Student: What surface does this minibinder cover on its target, a polyketide cyclase from Pseudomonadota?

The target sequence is: MLPALTFSVSINRPAIEVYAFLADPENWPQWATGLASGIRQVNGIWYAQSPSGELPVDFSPRNDYGVLDHTVIPPGQAPVHVPMRVIANADSAEVLLTLFRQPGMADDIWQRDQNWVRKDLTQLQAVLTR

The starting binder is: MAHLHPSADALAALLREALASGKLERDGLSVYEYLSNLTKGEIVPSEYKEVLRQVFPDEAEAKFEEVKDEFN

Folding the sequences together gives this model.
């Protein structure tokens, strides 16, 4: 069993609108720090752009459950699964994201990953409530 | 996304290529500055140590000591 933490942010927009924004990977560079260099689709596969090359990302298909689970597939490494979801809260939304501490991950890397998720969720809230 | 940070293996490969091509010298960058730029200032001590171990196996400890204060 891996250590796990779930992060959340409340967004003052209807959940259907928050989901629609997040269900389009082309919108992710607006809030996700790791995608600042962009994302592109080639033959149905999404690739995050980075200085070290392209990283395949497998996004959940569109669905009626608010599910935004995605898997990052670094070349030559085990895939990293990131559970993510939008939940309605009256006329507002909660966005949830779960991190799993990978085997052998150093404490400082684990803390940095947590800080990045917090920063990304805060940016998402800002983008959607402007 | 939290997991889109380059791995230590990827950083080591980039550093090897930059050293071999003379890029650090041309750009006036230290090893630390180069890796810090690649990671947008987010590189952490354990990651830096691993990159040094891979690229400079005989000098890694000494090279880390040169920059350990950057991680305060």
């Amino acid at each position: 069993m891996l250590p796990a933490l779930t992060f959340s942010v409340s967004i003052n927009r209807p959940a259907i609108e928050v989901y629609a924004f997040l269900a389009d990977p082309e919108n992710w560079p607006q809030w996700a720090t790791g995608l600042a260099s962009g994302i592109r689709q080639v033959n149905g596969i999404w690739y995050a752009q980075s200085p070290s090359g392209e990283l395949p990302v497998d996004f959940s298909p569109r669905n009626d459950y608010g599910v935004l689970d995605h898997t990052v597939i670094p070349p030559g490494q085990a895939p990293v699964h990131v559970p993510m979801r939008v939940i309605a809260n009256a006329d507002s939304a909660e966005v949830l994201l779960t991190l799993f501490r990978q085997p052998g991950m150093a404490d400082d890397i684990w803390q940095r990953d947590q800080n990045w998720v917090r920063k990304d969720l805060t940016q998402l809230q800002a983008v959607l409530t402007r | 996304m939290a997991h889109l940070h380059p791995s230590a293996d990827a950083l080591a490969a980039l550093l090897r290529e930059a050293l071999a091509s003379g890029k650090l010298e041309r750009d006036g960058l230290s090893v630390y500055e180069y890796l810090s730029n690649l990671t947008k200032g987010e590189i952490v001590p354990s990651e830096y140590k691993e990159v040094l171990r891979q690229v400079f196996p005989d000098e890694a400890e000494a090279k880390f000591e040169e920059v350990k204060d950057e991680f305060n």

Tutor: It covers a largely nonpolar patch, including target L35, L55 and V57, and a helix bearing D108, R112 and W116. The binder's N-terminal loop lies across both, while its residues 42 to 47 run along the helix. The structures here are modeled, so every effect on binding is a prediction, not a measurement.

Student: Is E33->R + N37->D + E42->Q predicted to weaken or strengthen binding?

Tutor: Neither; it's about steady. Binder positions 33 and 37, in helix 3, make no lasting target contact before or after. In the following loop, Q42 keeps the glutamate's backbone hydrogen bond to target R112 and its contact with W116, which may explain the tie. The start remains our reference, the best design so far.

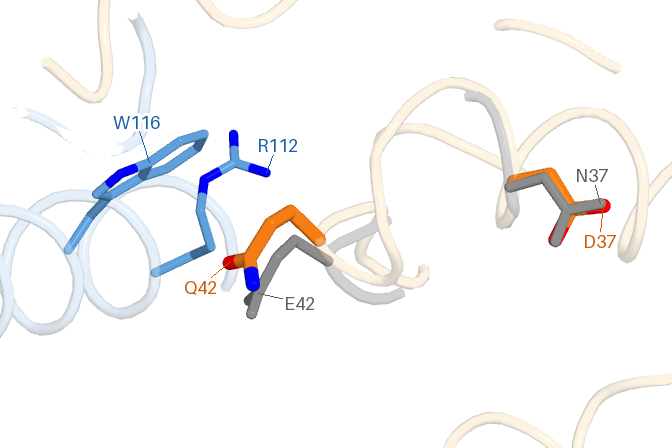
E42->Q and N37->D are shown with target R112 and W116, old side chains in gray, new ones in orange and target residues in blue. Dashes in these pictures mark polar contacts in a single prediction; a bond that most other predictions lack is treated as absent in the text.

Student: Does the V44->A variant still hold onto the target as well as before?

Tutor: No, it is predicted to hold on less well. The binder's loop valine rests against target D108, I109 and R112, whereas alanine reaches only D108. A lone methyl group probably covers too little of that helix. V44 stays.

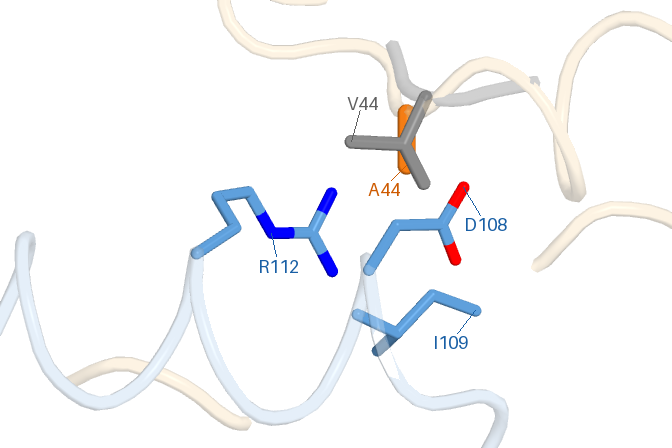
V44->A is shown with target D108, I109 and R112.

Student: Evaluate L4->K: better binder, worse binder, or equivalent?

Tutor: A worse binder, by prediction. Leucine nestles among target G34, L35, A48 and L55, while lysine only grazes G34 and S50. Binder M1 also loses its backbone hydrogen bond to target D120. A charge likely suits this greasy patch poorly and unsettles the loop, so L4 stays.

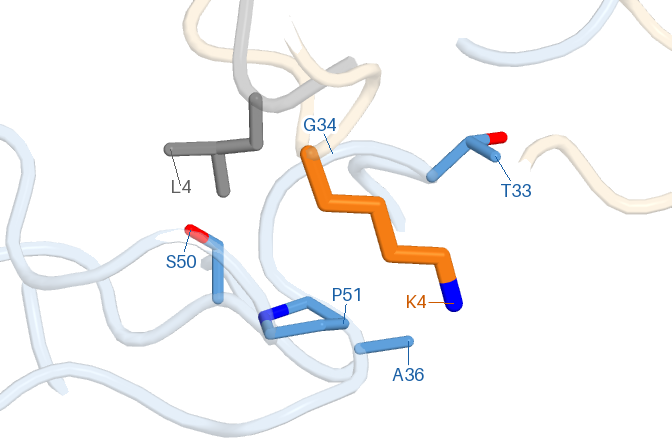
L4->K is shown with target T33, G34 and S50, the old binder laid onto the new pose.

Student: Does H3->W + H5->Q + K40->A weaken or strengthen binding?

Tutor: It strengthens predicted binding, and all three substitutions enter the reference. Binder H3 meets only target V80, but tryptophan's broad ring reaches V72, V82, L97, L99 and V117. Binder Q5 stays against target W116 without histidine's hydrogen bond to R112, and loop position 40 gives up faint contacts. Burying more nonpolar surface is a plausible cause, though this round isolates no substitution.

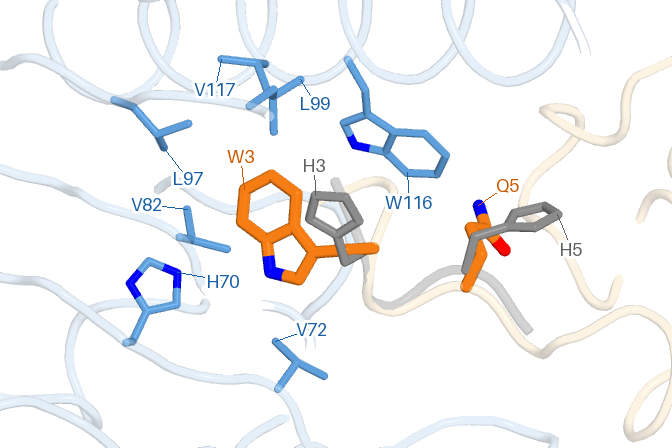
H3->W and H5->Q are shown with target V72, V82, L97, L99, W116 and V117.

Student: Does W3->H + Q5->H + E42->R hold on as well as that reference?

Tutor: Yes, about as well in the models, so the reference stands. Binder H3 covers less nonpolar surface than tryptophan but hydrogen-bonds to target H70. Binder H5 regains its bond to target R112, and binder R42 adds one to target T33. Gains and losses may be canceling.

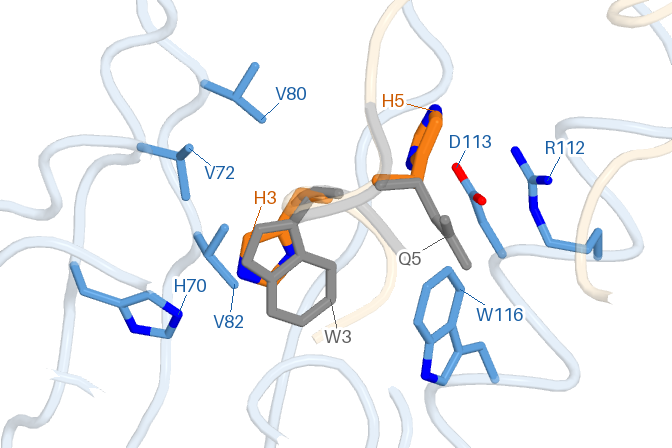
W3->H and Q5->H are shown with target H70, V72, V82, R112 and W116.

Student: How does E42->R alone rate: better, worse, or equivalent?

Tutor: Better, as computed, and it joins the reference. Arginine trades glutamate's salt bridge with target K119 for a hydrogen bond to T33, keeping the R112 and W116 contacts. Its long reach and several hydrogen-bond donors may suit this spot. The gain also suggests that the two histidines together carry a cost in the previous round.

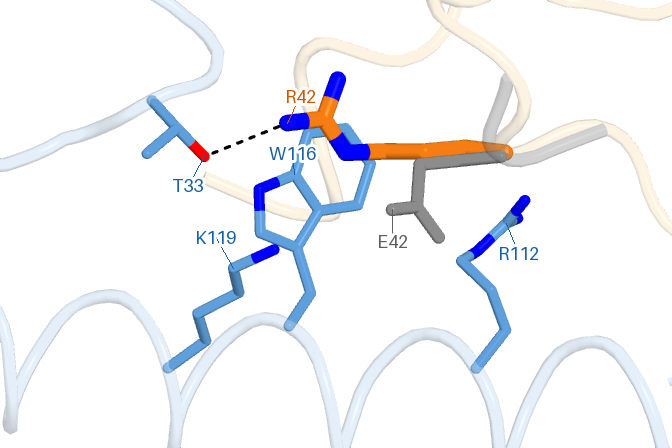
E42->R is shown with target T33, R112, W116 and K119.

Student: Does R42->K weaken or strengthen the interaction?

Tutor: It is expected to weaken it, so R42 stays. Lysine keeps the contacts with target R112 and W116, but loses the T33 bond and puts its charge near target K119. Positive charge alone apparently cannot stand in for arginine's shape and bonding.

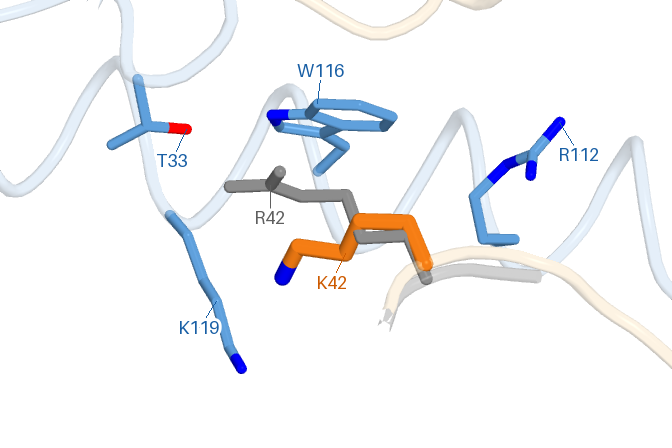
R42->K is shown with target T33, R112, W116 and K119.

Student: With W3->Y, does the binder hold on as well as before?

Tutor: No, its predicted hold is weaker, and W3 stays. Tyrosine keeps tryptophan's current partners, target H70, V72 and V82, even adding L99 and a hydrogen bond to H70, so its own contacts don't explain the drop. The loop may shift unfavorably: binder L4 swaps target G34 for V72, and binder Q5 loses contact with target R112.

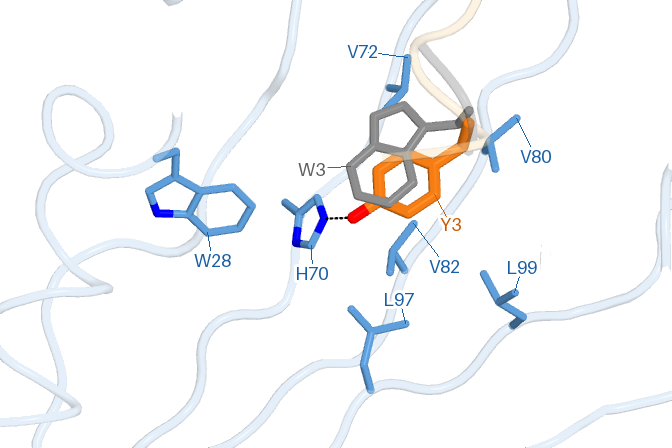
W3->Y is shown with target H70, V72, V82 and L99.

Student: Evaluate L4->T + L38->V + V44->Y: better, worse, or equivalent?

Tutor: Far worse, by prediction, and none is kept. In the reference, binder L4 meets target G34, L35 and L55, binder L38 in helix 3 meets target P51, and binder V44 sits against the target helix. The variant cannot be placed reliably, so its contacts are unknown. Shrinking two leucines could remove packing, and tyrosine could crowd the helix, but the effects can't be separated.

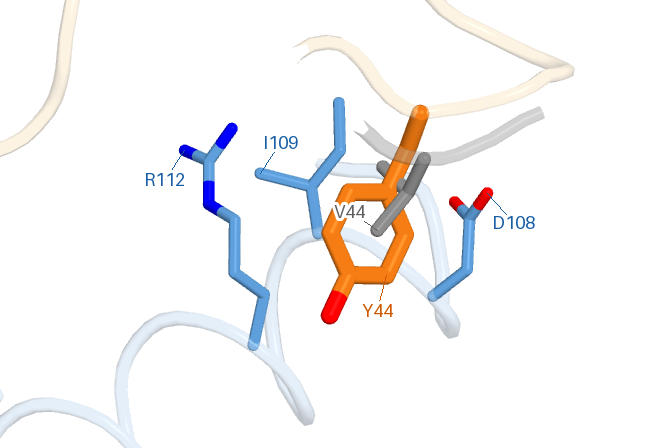
V44->Y is shown with target D108, I109 and R112.

Student: Does L14->F + V44->L + E47->D weaken or strengthen binding?

Tutor: It greatly weakens predicted binding, so the reference stands. There, L14 in binder helix 1 touches target S52, and E47 in binder helix 4 forms a salt bridge with target R112. No dependable binding arrangement emerges for the variant. Extra bulk at binder 14 or 44, or a shorter acid at 47, might each spoil the fit.

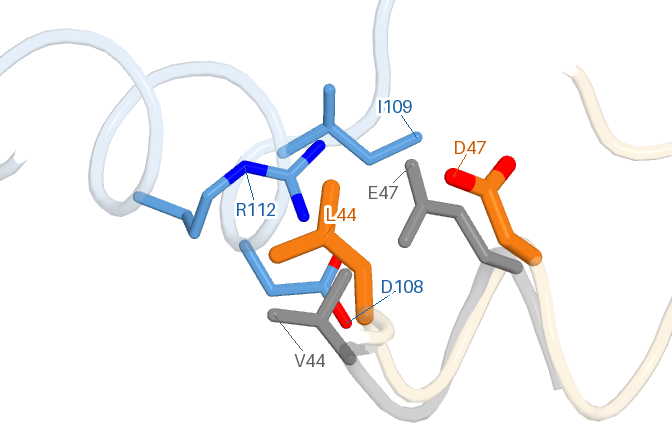
V44->L and E47->D are shown with target D108, I109 and R112, the variant laid onto the earlier design's pose.

Student: Does the I43->T variant hold on as well as the reference?

Tutor: No, far less well in the models, so I43 stays. This binder loop residue only brushes target R112, yet with threonine the whole binder's placement becomes uncertain. Direct contacts don't account for that. Perhaps isoleucine's nonpolar bulk braces the loop that presents binder R42 and V44.

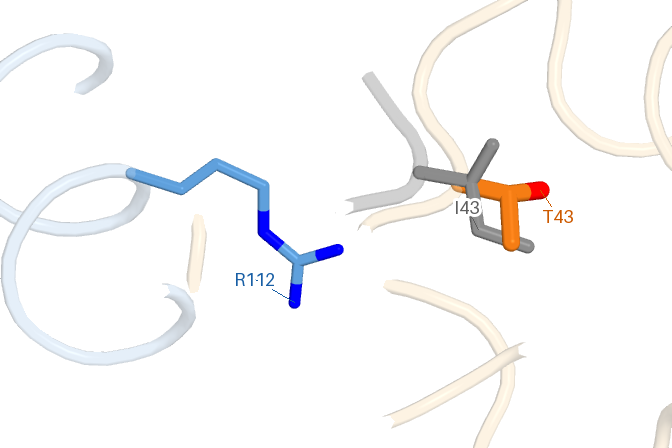
I43->T is shown with target R112.

Student: Is Q5->H better, worse, or equivalent?

Tutor: About equivalent, as predicted, and Q5 stays. Both side chains lie against target R112 and W116, and histidine adds a hydrogen bond to R112. Such a bond may gain little when it replaces bonds to water.

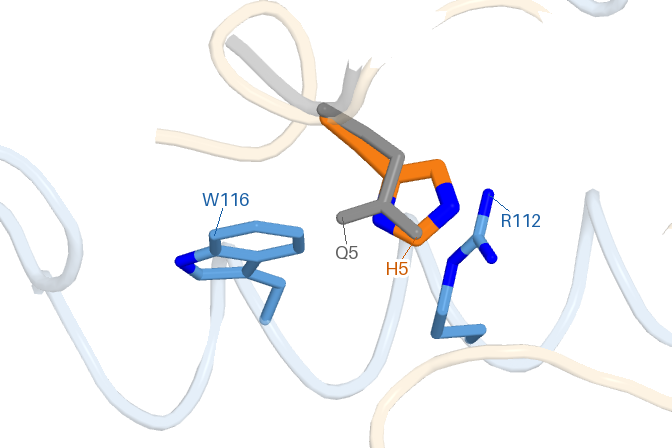
Q5->H is shown with target R112 and W116.

Student: Does M1->R weaken or strengthen binding?

Tutor: It weakens modeled binding sharply, so M1 stays. Methionine fits against target W28, W31 and A32, with a backbone hydrogen bond to D120. Arginine loses that bond and merely skims the site. These aromatic surroundings probably prefer a flexible nonpolar chain to a charge that is costly to bury.

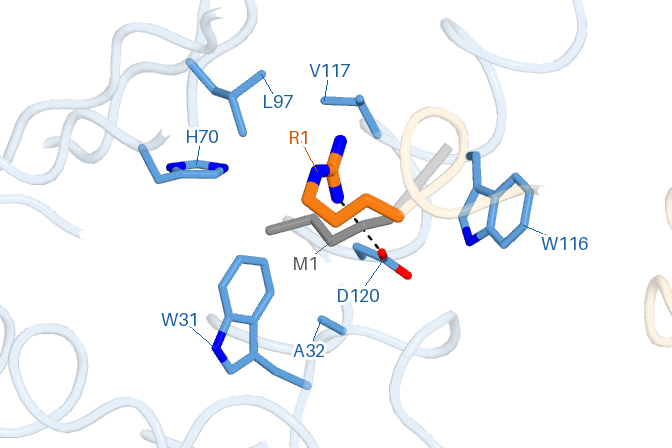
M1->R is shown with target W31, A32, H70 and D120.

Student: Does the A2->P variant still hold on as well as before?

Tutor: Yes, and it is predicted to hold even better, becoming the reference. Proline keeps alanine's contacts with target D113 and W116 and adds V117. Binder M1 shifts from target W28 and A32 toward L97 and gains a backbone-to-backbone hydrogen bond with target T33. Proline's ring may both fill space and stiffen the loop in a useful shape.

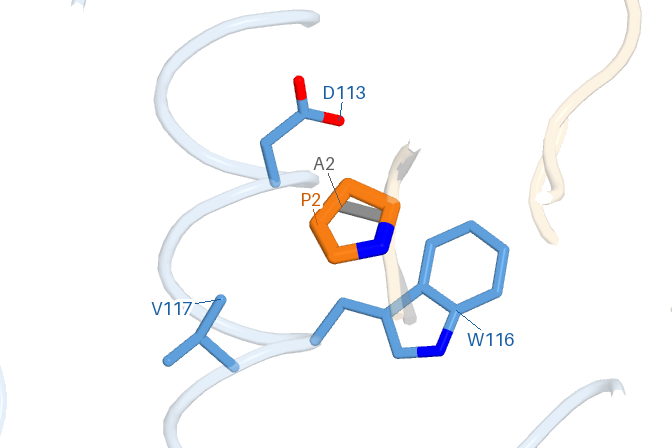
A2->P is shown with target D113, W116 and V117.

Student: Evaluate Q5->R + R42->E + S46->L: better, worse, or equivalent?

Tutor: A far worse binder, as computed, and none carries forward. Binder S46, in helix 4, hydrogen-bonds to target D108 through backbone and side chain; leucine loses both bonds and only grazes target A106. Binder R5 gains a salt bridge with target D113 but sits near the like charge of R112, while binder E42 pairs with target K119 again. The new bridges seemingly cannot offset the losses, though no single substitution can take the blame.

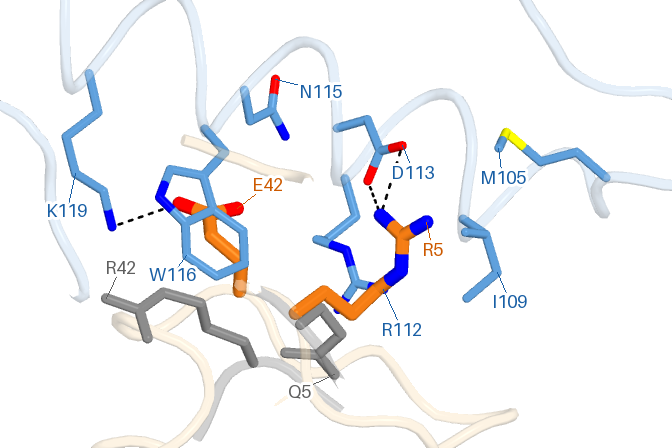
R42->E and Q5->R are shown with target R112, D113, W116 and K119.

Student: Does W3->F + R42->Q + Y48->M weaken or strengthen binding?

Tutor: It weakens predicted binding greatly, leaving the reference unchanged. Phenylalanine keeps target V72 but exchanges A48, L55, V57 and H70 for V80, V82 and L99. Binder Q42 retains arginine's contacts, and binder position 48, in helix 4, makes no lasting target contact either way. The smaller ring may fit less well, or losing Y48 may disturb the binder's fold.

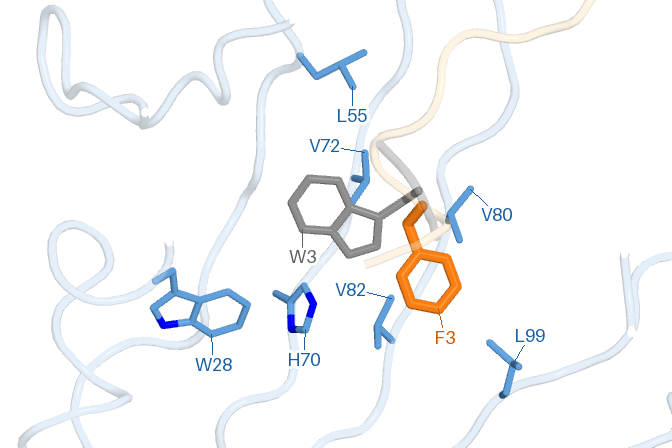
W3->F is shown with target L55, H70, V72, V80, V82 and L99.

Student: Which design ranks best overall?

Tutor: The one carrying A2->P + H3->W + H5->Q + K40->A + E42->R. It is predicted to bind far better than the start, with a confidently modeled interface.

Its sequence is: MPWLQPSADALAALLREALASGKLERDGLSVYEYLSNLTAGRIVPSEYKEVLRQVFPDEAEAKFEEVKDEFN

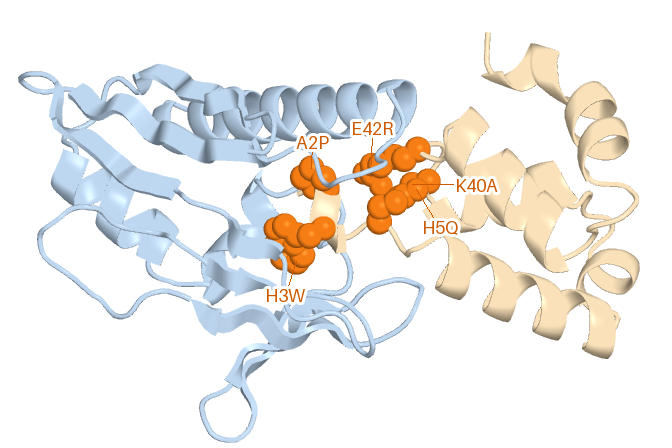
The whole final complex is shown with the target pale blue, the binder pale orange and side chains that differ from the start as orange spheres.

Student: So what does this target want from a binder?

Tutor: The predictions favor a nonpolar N-terminal loop: methionine at 1 against target W31 and L97, proline at 2 against W116 and V117, tryptophan at 3 across the target's strands, and leucine at 4 beside its G34 and L35. Binder position 5 accepts glutamine or histidine.

Along the target helix, they favor arginine at binder 42 over glutamate or lysine, although its bond to target T33 is absent from the final model and may not be the whole reason. They also favor isoleucine at 43 and valine at 44. Binder S46 and E47 look worth keeping for their bonds to target D108 and R112, though neither is varied alone.

They argue against positive charge at binder 1 or 4, tyrosine at 3, alanine at 44, and assuming that a residue with little target contact, such as binder I43, is free to change.